# Shaping a minibinder against a DUF6968 domain-containing protein

The target, a bacterial DUF6968 domain-containing protein: MKKTLVTARFDVVNPEGEQLRLKIAIYRPRPDTRSANGDYRCKVKLAGLRDKTFIHGIDALQALSLALAFVESELRAFSDAGWQFYQPGCADQPVDISACYFPML

The starting minibinder, 89 residues long: MLSLEERRRKKDVFVKIMPAAHEGSREGKSEEEVIRELLRAIAEAGEEFSDEEVGLIMLAAYPPPEGMSAREHWQDLIELVKELRKEFQ

Predicted complex (target, then binder):
């Protein structure tokens, strides 16, 4: 049974002005059943934007760390392409994803 | 060693090349072709990524071949990056 580890929701507007809902889900890393050697994969969903993606890693920690990096990277790519993100139900409260969710530390 | 500004610039490149590697994998590009694309993008941005860092990006996008552990695969990717990097010198 696959278990969601974390989720986040946003209202998004694409460059053409269409409004969509985005649900981000990162799942608990699981052993990769196609690997004989105990490798892990981490499922990521960006519902509204892309089909699911599996991020592979040597162990659960690496797979999760890379999954978070993948989410940041994808959201940056959409933001750079002109997509706007808003808190759910708050069309006048834009969200800076990088600053609010992926700050440089 | 790196300043905050230098780390930010490197992070900006990282967040662009990671989706590029995944897209290349989805499109069926070879590991060699994608590594070359990543190395070119890194060089054009004026940044430096170690062979290990490029190999890790590739590991996330390309599953290990049958019978190979992710650790072995990562090492093979690192060696491939080292070899292909010679083309940029």

The site on the target combined a helix, a stretch of strand and several loops. The helix presented nonpolar L66, A69 and F70 alongside polar Q62, E72, S73 and R76. The strand ran from T53 to G57, and the loops supplied N37, D39, I58 and M104. The binder met this surface with helices 1, 3 and 4 and the loop joining the latter two.

All structures and effects described here were computed, and none was measured. Each candidate was made from the current lead, the best design up to that point, and compared with it.

## Helix 3, the adjoining loop and nearby contacts

The first candidate carried A60→V in binder helix 3, where alanine rested against target L66. Put simply, the binder was predicted to hold the target about as tightly as before. Valine reached target I55 as well as L66, but binder L56 lost its contact with target Q62, so gain and loss may have cancelled. The starting design remained the lead.

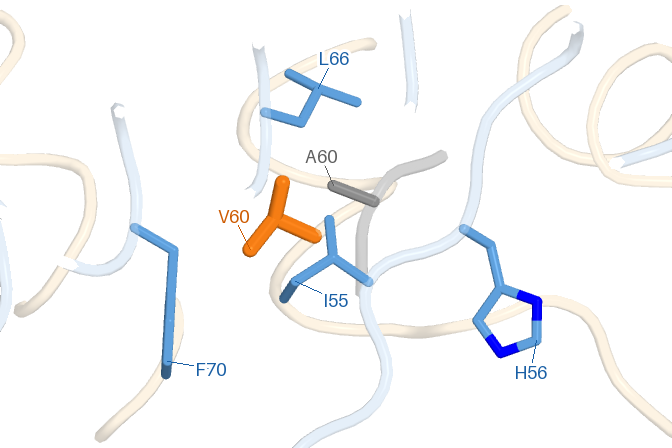
Binder A60→V beside target I55, H56, L66 and F70, with the old side chain in gray, the new one in orange and target residues in blue. These views use one predicted model apiece and draw its polar contacts as dashes; the description keeps to bonds found in a majority of the models.

The next candidate combined G67→Y and S69→K in the binder's loop. G67 had only grazed target N37, while S69 lay against it. Engineered into the current lead, the pair loosened predicted binding and was dropped. No reliable bound structure emerged. Glycine allows backbone angles that other residues resist, so the loop may have changed shape, though either substitution could have been responsible.

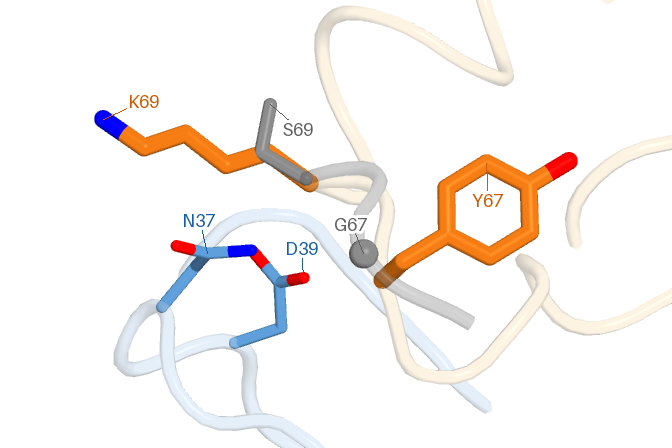
Binder G67→Y and S69→K near target N37 and D39.

M18→Q in helix 1 was then paired with A70→R in helix 4. Binder M18 had covered target L66, A69 and F70, and binder A70 had touched target D39 and I58, hydrogen bonding to D39 through its backbone. In this variant, interaction was predicted to be disfavoured, and the complex could not be modelled with confidence. A polar amide on a nonpolar patch and a long side chain in a close approach were both plausible liabilities.

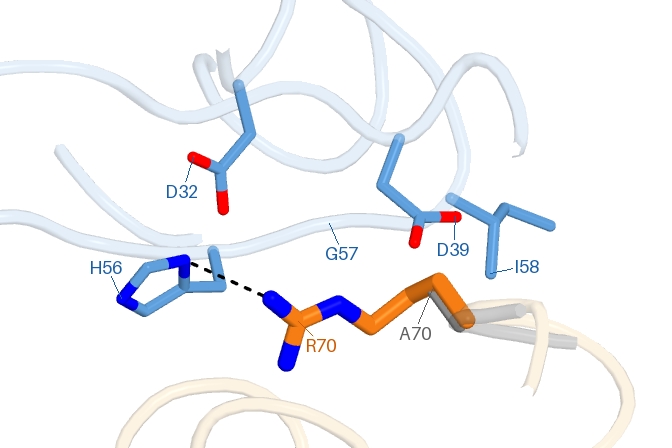
Binder A70→R with target D32, D39, H56, G57 and I58.

L59→D altered a helix 3 leucine that made only slight contact with target H56 and Q62. Simply put, the binder was expected to stick less tightly. With no dependable model of the complex, the reason was uncertain, but aspartate is costly to shield from water and is a poorer helix former than leucine.

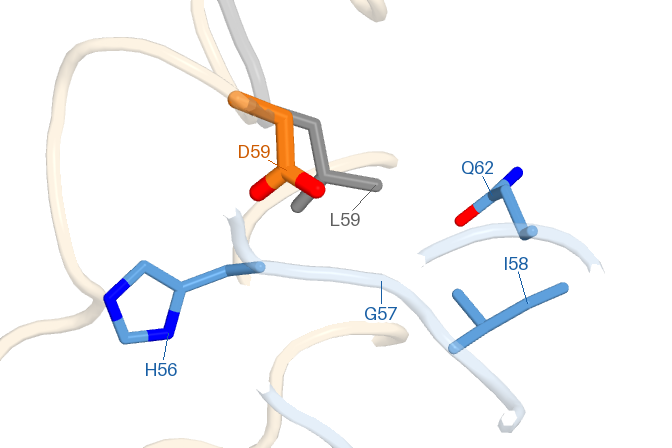
Binder L59→D near target H56, G57, I58 and Q62.

## Helix 1 along the target helix

K11→L and F14→Y came together. Binder K11 had formed a salt bridge with target E72 and leaned on M104, while binder F14 sat against target A69. Built into the current lead, the substitutions weakened predicted binding, and the binder's placement became uncertain. Leucine could not preserve the salt bridge, a likely cost, although the tyrosine's new hydroxyl might also have mattered.

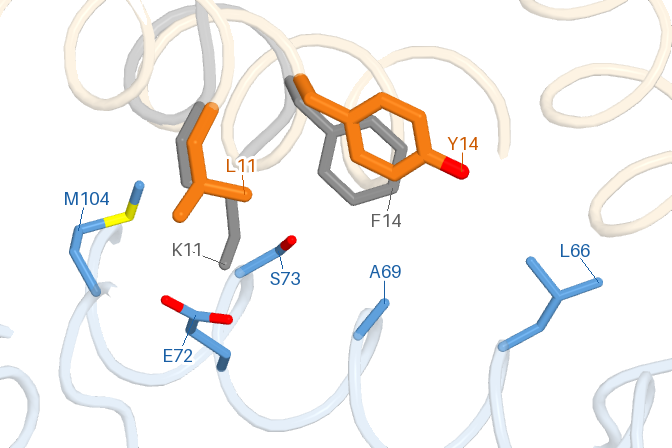
Binder K11→L and F14→Y, overlaid on the earlier design's pose, with target L66, A69, E72, S73 and M104.

F14→R replaced that same ring against target A69, this time alone. Interaction was predicted to be essentially unaffected, and the lead did not change. Arginine formed a salt bridge with target E72, and binder K11 gained a hydrogen bond to the backbone of target F102. Position 14 apparently could trade nonpolar contact for charge pairing at little net cost.

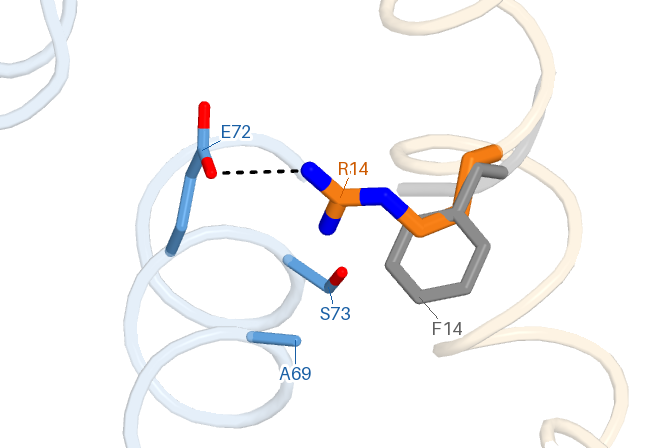
Binder F14→R beside target A69, E72 and S73.

Another candidate joined R26→Q with L56→M. Binder R26 had hydrogen bonded to target T53, despite lying near the like charge of target R50, and binder L56 had touched target Q62 and L66. In short, the pair was predicted to reduce affinity, and it yielded no trustworthy complex. The shorter glutamine may have missed T53, or flexible methionine may have fitted less snugly than leucine.

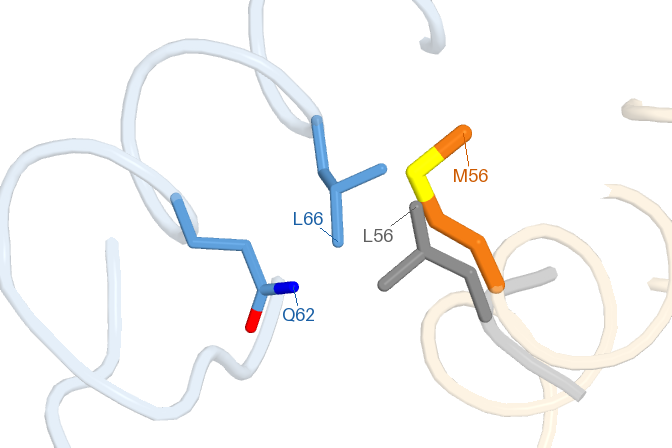
Binder L56→M next to target Q62 and L66.

M18→F and H22→V changed neighbouring turns of helix 1. Binder M18 had lain across target L66, A69 and F70, and binder H22 against F70. Introduced into the current lead, they greatly tightened predicted binding, and this candidate became the new lead.

Both new side chains kept their predecessors' partners. Elsewhere, binder A60 gained a backbone-to-backbone hydrogen bond with target H56, and binder P64 met target D39. Binder V15 lost contact with target E72, and binder A70 lost its hydrogen bond to D39. A rigid ring and a compact nonpolar neighbour probably suited the hydrophobic patch better and let the binder settle differently, though this candidate could not divide the credit.

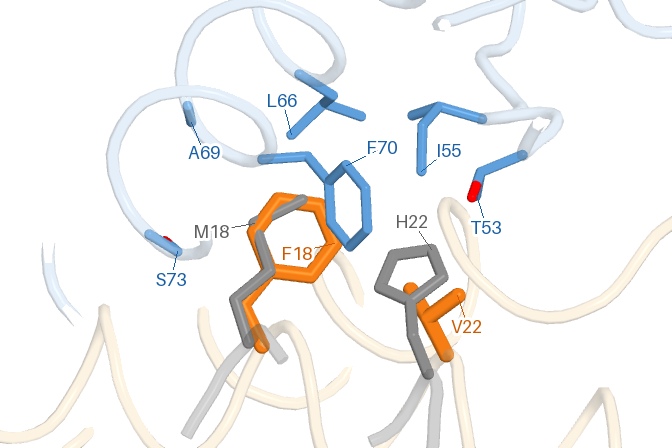
Binder M18→F and H22→V with target T53, I55, L66, A69, F70 and S73.

K11→R and R26→W then addressed opposite ends of helix 1, where the lysine engaged target E72 and M104 and the arginine bonded to target T53. With this variant, interaction was expected to be disfavoured, so the lead was retained. R11 kept both of the lysine's contacts, whereas W26 lost the hydrogen bond and merely brushed target K52. That pointed to position 26 as the likelier cause, without isolating it.

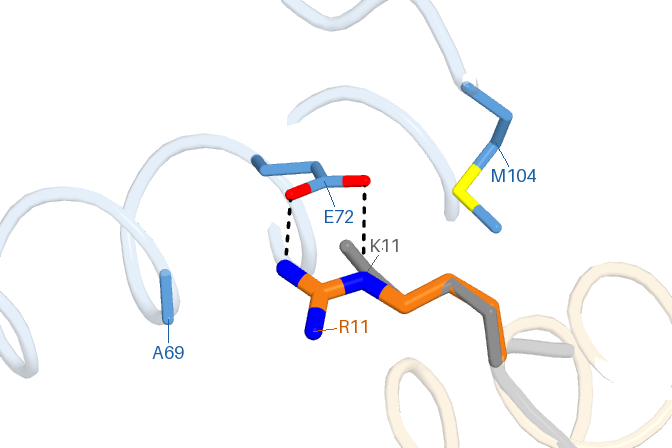
Binder K11→R beside target A69, E72 and M104.

## In and around the central patch

A60→F enlarged the binder alanine that touched target L66 and now shared a backbone hydrogen bond with target H56. Put plainly, the binder was predicted to stick far less tightly, and no convincing bound arrangement was found. Valine had been accommodated in the starting design, but a phenyl ring probably exceeded the space available where the two backbones met.

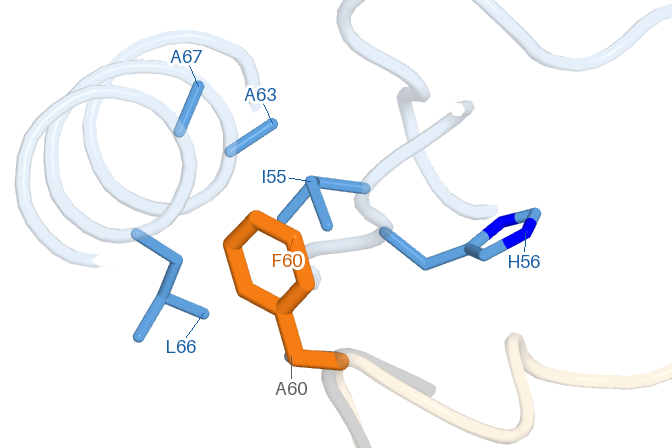
Binder A60→F, overlaid on the earlier design's pose, among target I55, H56, A63, L66 and A67.

V81→A shortened a residue in binder helix 4 that had no consistent contact with the target. Placed in the current lead, it strengthened predicted binding and was carried forward. Alanine made no steady contact either, so the interface offered no explanation. Its greater preference for helices may have helped the binder's own fold.

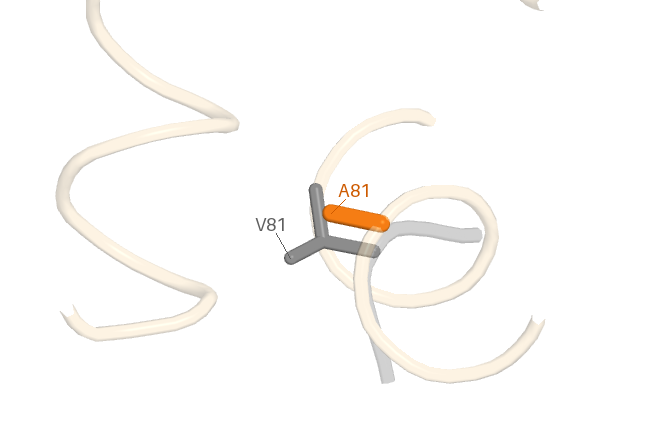
Binder V81→A, with no target residue close enough to be drawn.

P19→K replaced a helix 1 proline lying against target S73 and E74. In this variant, interaction was predicted to be strongly disfavoured. Lysine reached target A77 and formed a salt bridge with D80, but the binder shifted. The bond between binder A60 and target H56 disappeared, as did the contact between binder P64 and target D39, and binder R26 approached the like charge of target R50. The compact proline may have maintained a fit worth more than the added salt bridge.

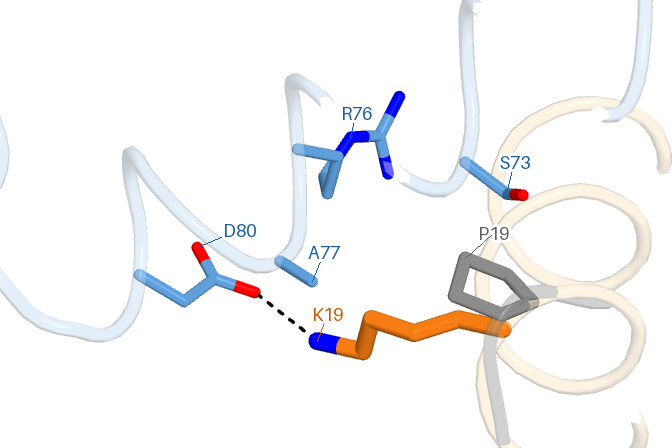
Binder P19→K, with the old binder laid onto the new pose, near target S73, R76, A77 and D80.

A61→L lengthened a helix 3 residue that scarcely met target H56. In brief, the binder was expected to hold the target much more weakly. Leucine found no stable partner on the target, although binder L56 regained target Q62. These contacts did not explain the loss; the extra bulk may have disturbed the binder's own packing.

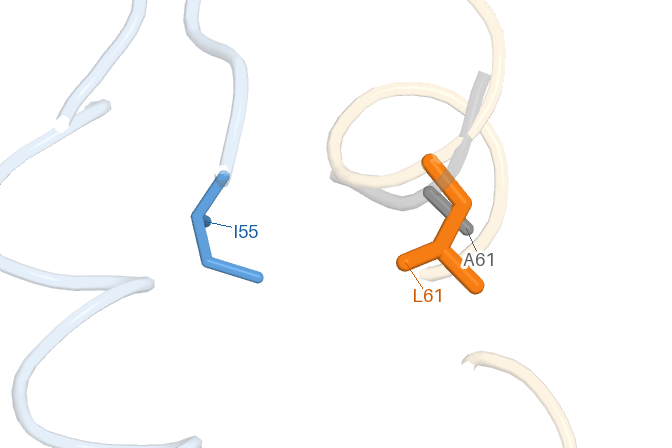
Binder A61→L near target I55.

## The helix face and the strand beside it

V22→H restored the original histidine where binder V22 touched target F70, leaving F18 in place. Engineered into the current lead, the reversal loosened predicted binding, even though histidine contacted both target I55 and F70. Valine therefore contributed in its own right, probably because a small nonpolar group suited this patch better than a polar ring.

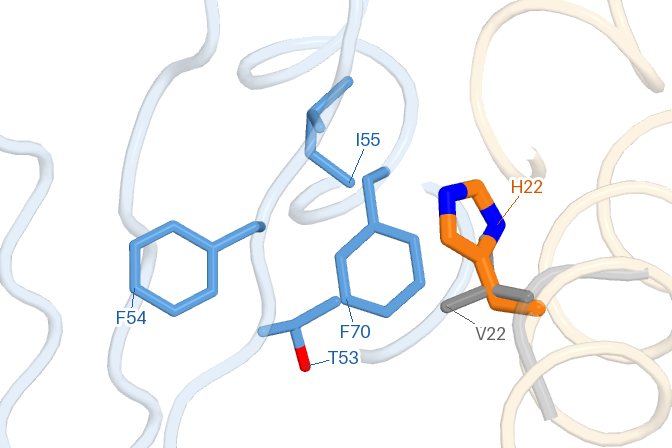
Binder V22→H with target T53, F54, I55 and F70.

K11→G removed the binder side chain that paired with target E72 and rested on M104. Interaction was predicted to be heavily disfavoured. Glycine kept neither contact, and a new one between binder S69 and target N37 did not compensate. The loss fitted an anchoring role for K11, although glycine may also have destabilised helix 1.

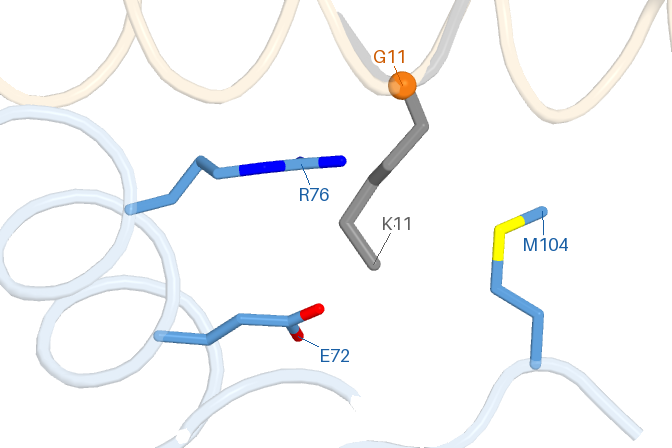
Binder K11→G near target E72, R76 and M104.

L59→F changed the binder leucine that skimmed target H56, G57, I58 and Q62. Put simply, the binder was predicted to stick more tightly, and this candidate became the lead. The ring settled against target G57 and I58. Binder F18 gained target I55, while binder P64 and the backbone of binder A70 engaged target N37, although A70 left target I58. Glycine's lack of a side chain probably left room for a broad nonpolar ring, a reading consistent with the earlier result for aspartate.

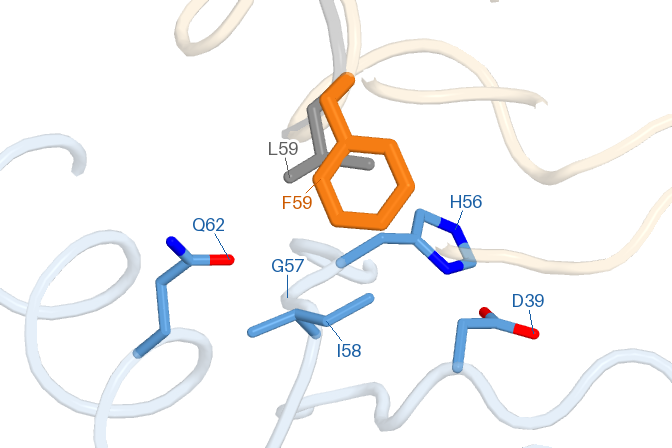
Binder L59→F with target D39, H56, G57, I58 and Q62.

A60→V was next combined with E66→D in the binder's loop. A60 had held its backbone bond to target H56 and its contact with L66, while E66 only just reached target N37. Added to the current lead, the pair sharply weakened predicted binding and was discarded. D66 formed a salt bridge with target R34, but V60 lacked the backbone bond, and binder F18 lost target I55 and L66. Valine had been neutral before that bond existed, so the new fit may have left it less room, although the aspartate could also have drawn the binder out of position.

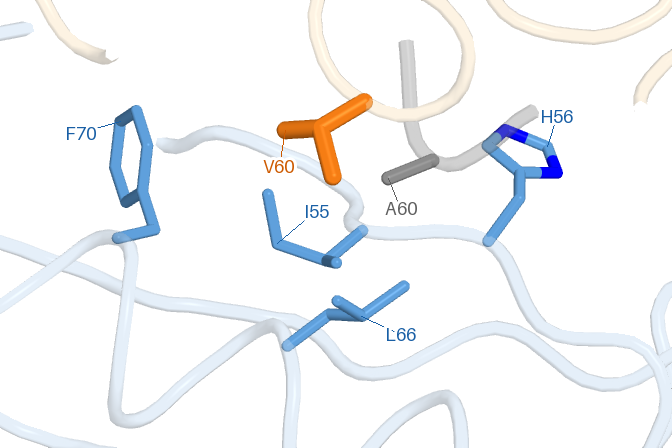
Binder A60→V beside target I55, H56, L66 and F70.

## What the target wants from a binder

The best design carried M18→F, H22→V, L59→F and V81→A. It had a confidently modelled interface and was predicted to bind far better than the starting design.

Its sequence: MLSLEERRRKKDVFVKIFPAAVEGSREGKSEEEVIRELLRAIAEAGEEFSDEEVGLIMFAAYPPPEGMSAREHWQDLIELAKELRKEFQ

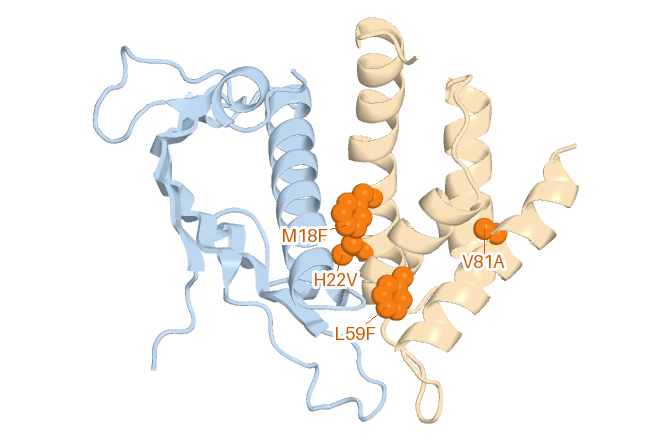
The whole final complex, with the target in pale blue, the binder in pale orange and the side chains that differ from the start as orange spheres.

The predictions favoured nonpolar cover for target I55, L66, A69 and F70, supplied by an aromatic ring at binder position 18, valine at 22 and leucine at 56. A second ring at binder position 59 suited target G57 and I58. Around these, the favoured designs kept a long positive side chain at 11 for target E72, aspartate at 12 for target R76, and arginine at 26 for target T53. Binder position 14 accepted either phenylalanine or arginine.

Elsewhere the predictions favoured compact residues: proline at binder position 19 and alanine at 60, 61 and 81, with the binder's backbone close enough to bond to target H56 and N37. They argued against bulk at 60 or 61, aspartate at 59, histidine at 22, glycine at 11, and new salt bridges that came at the expense of the central fit.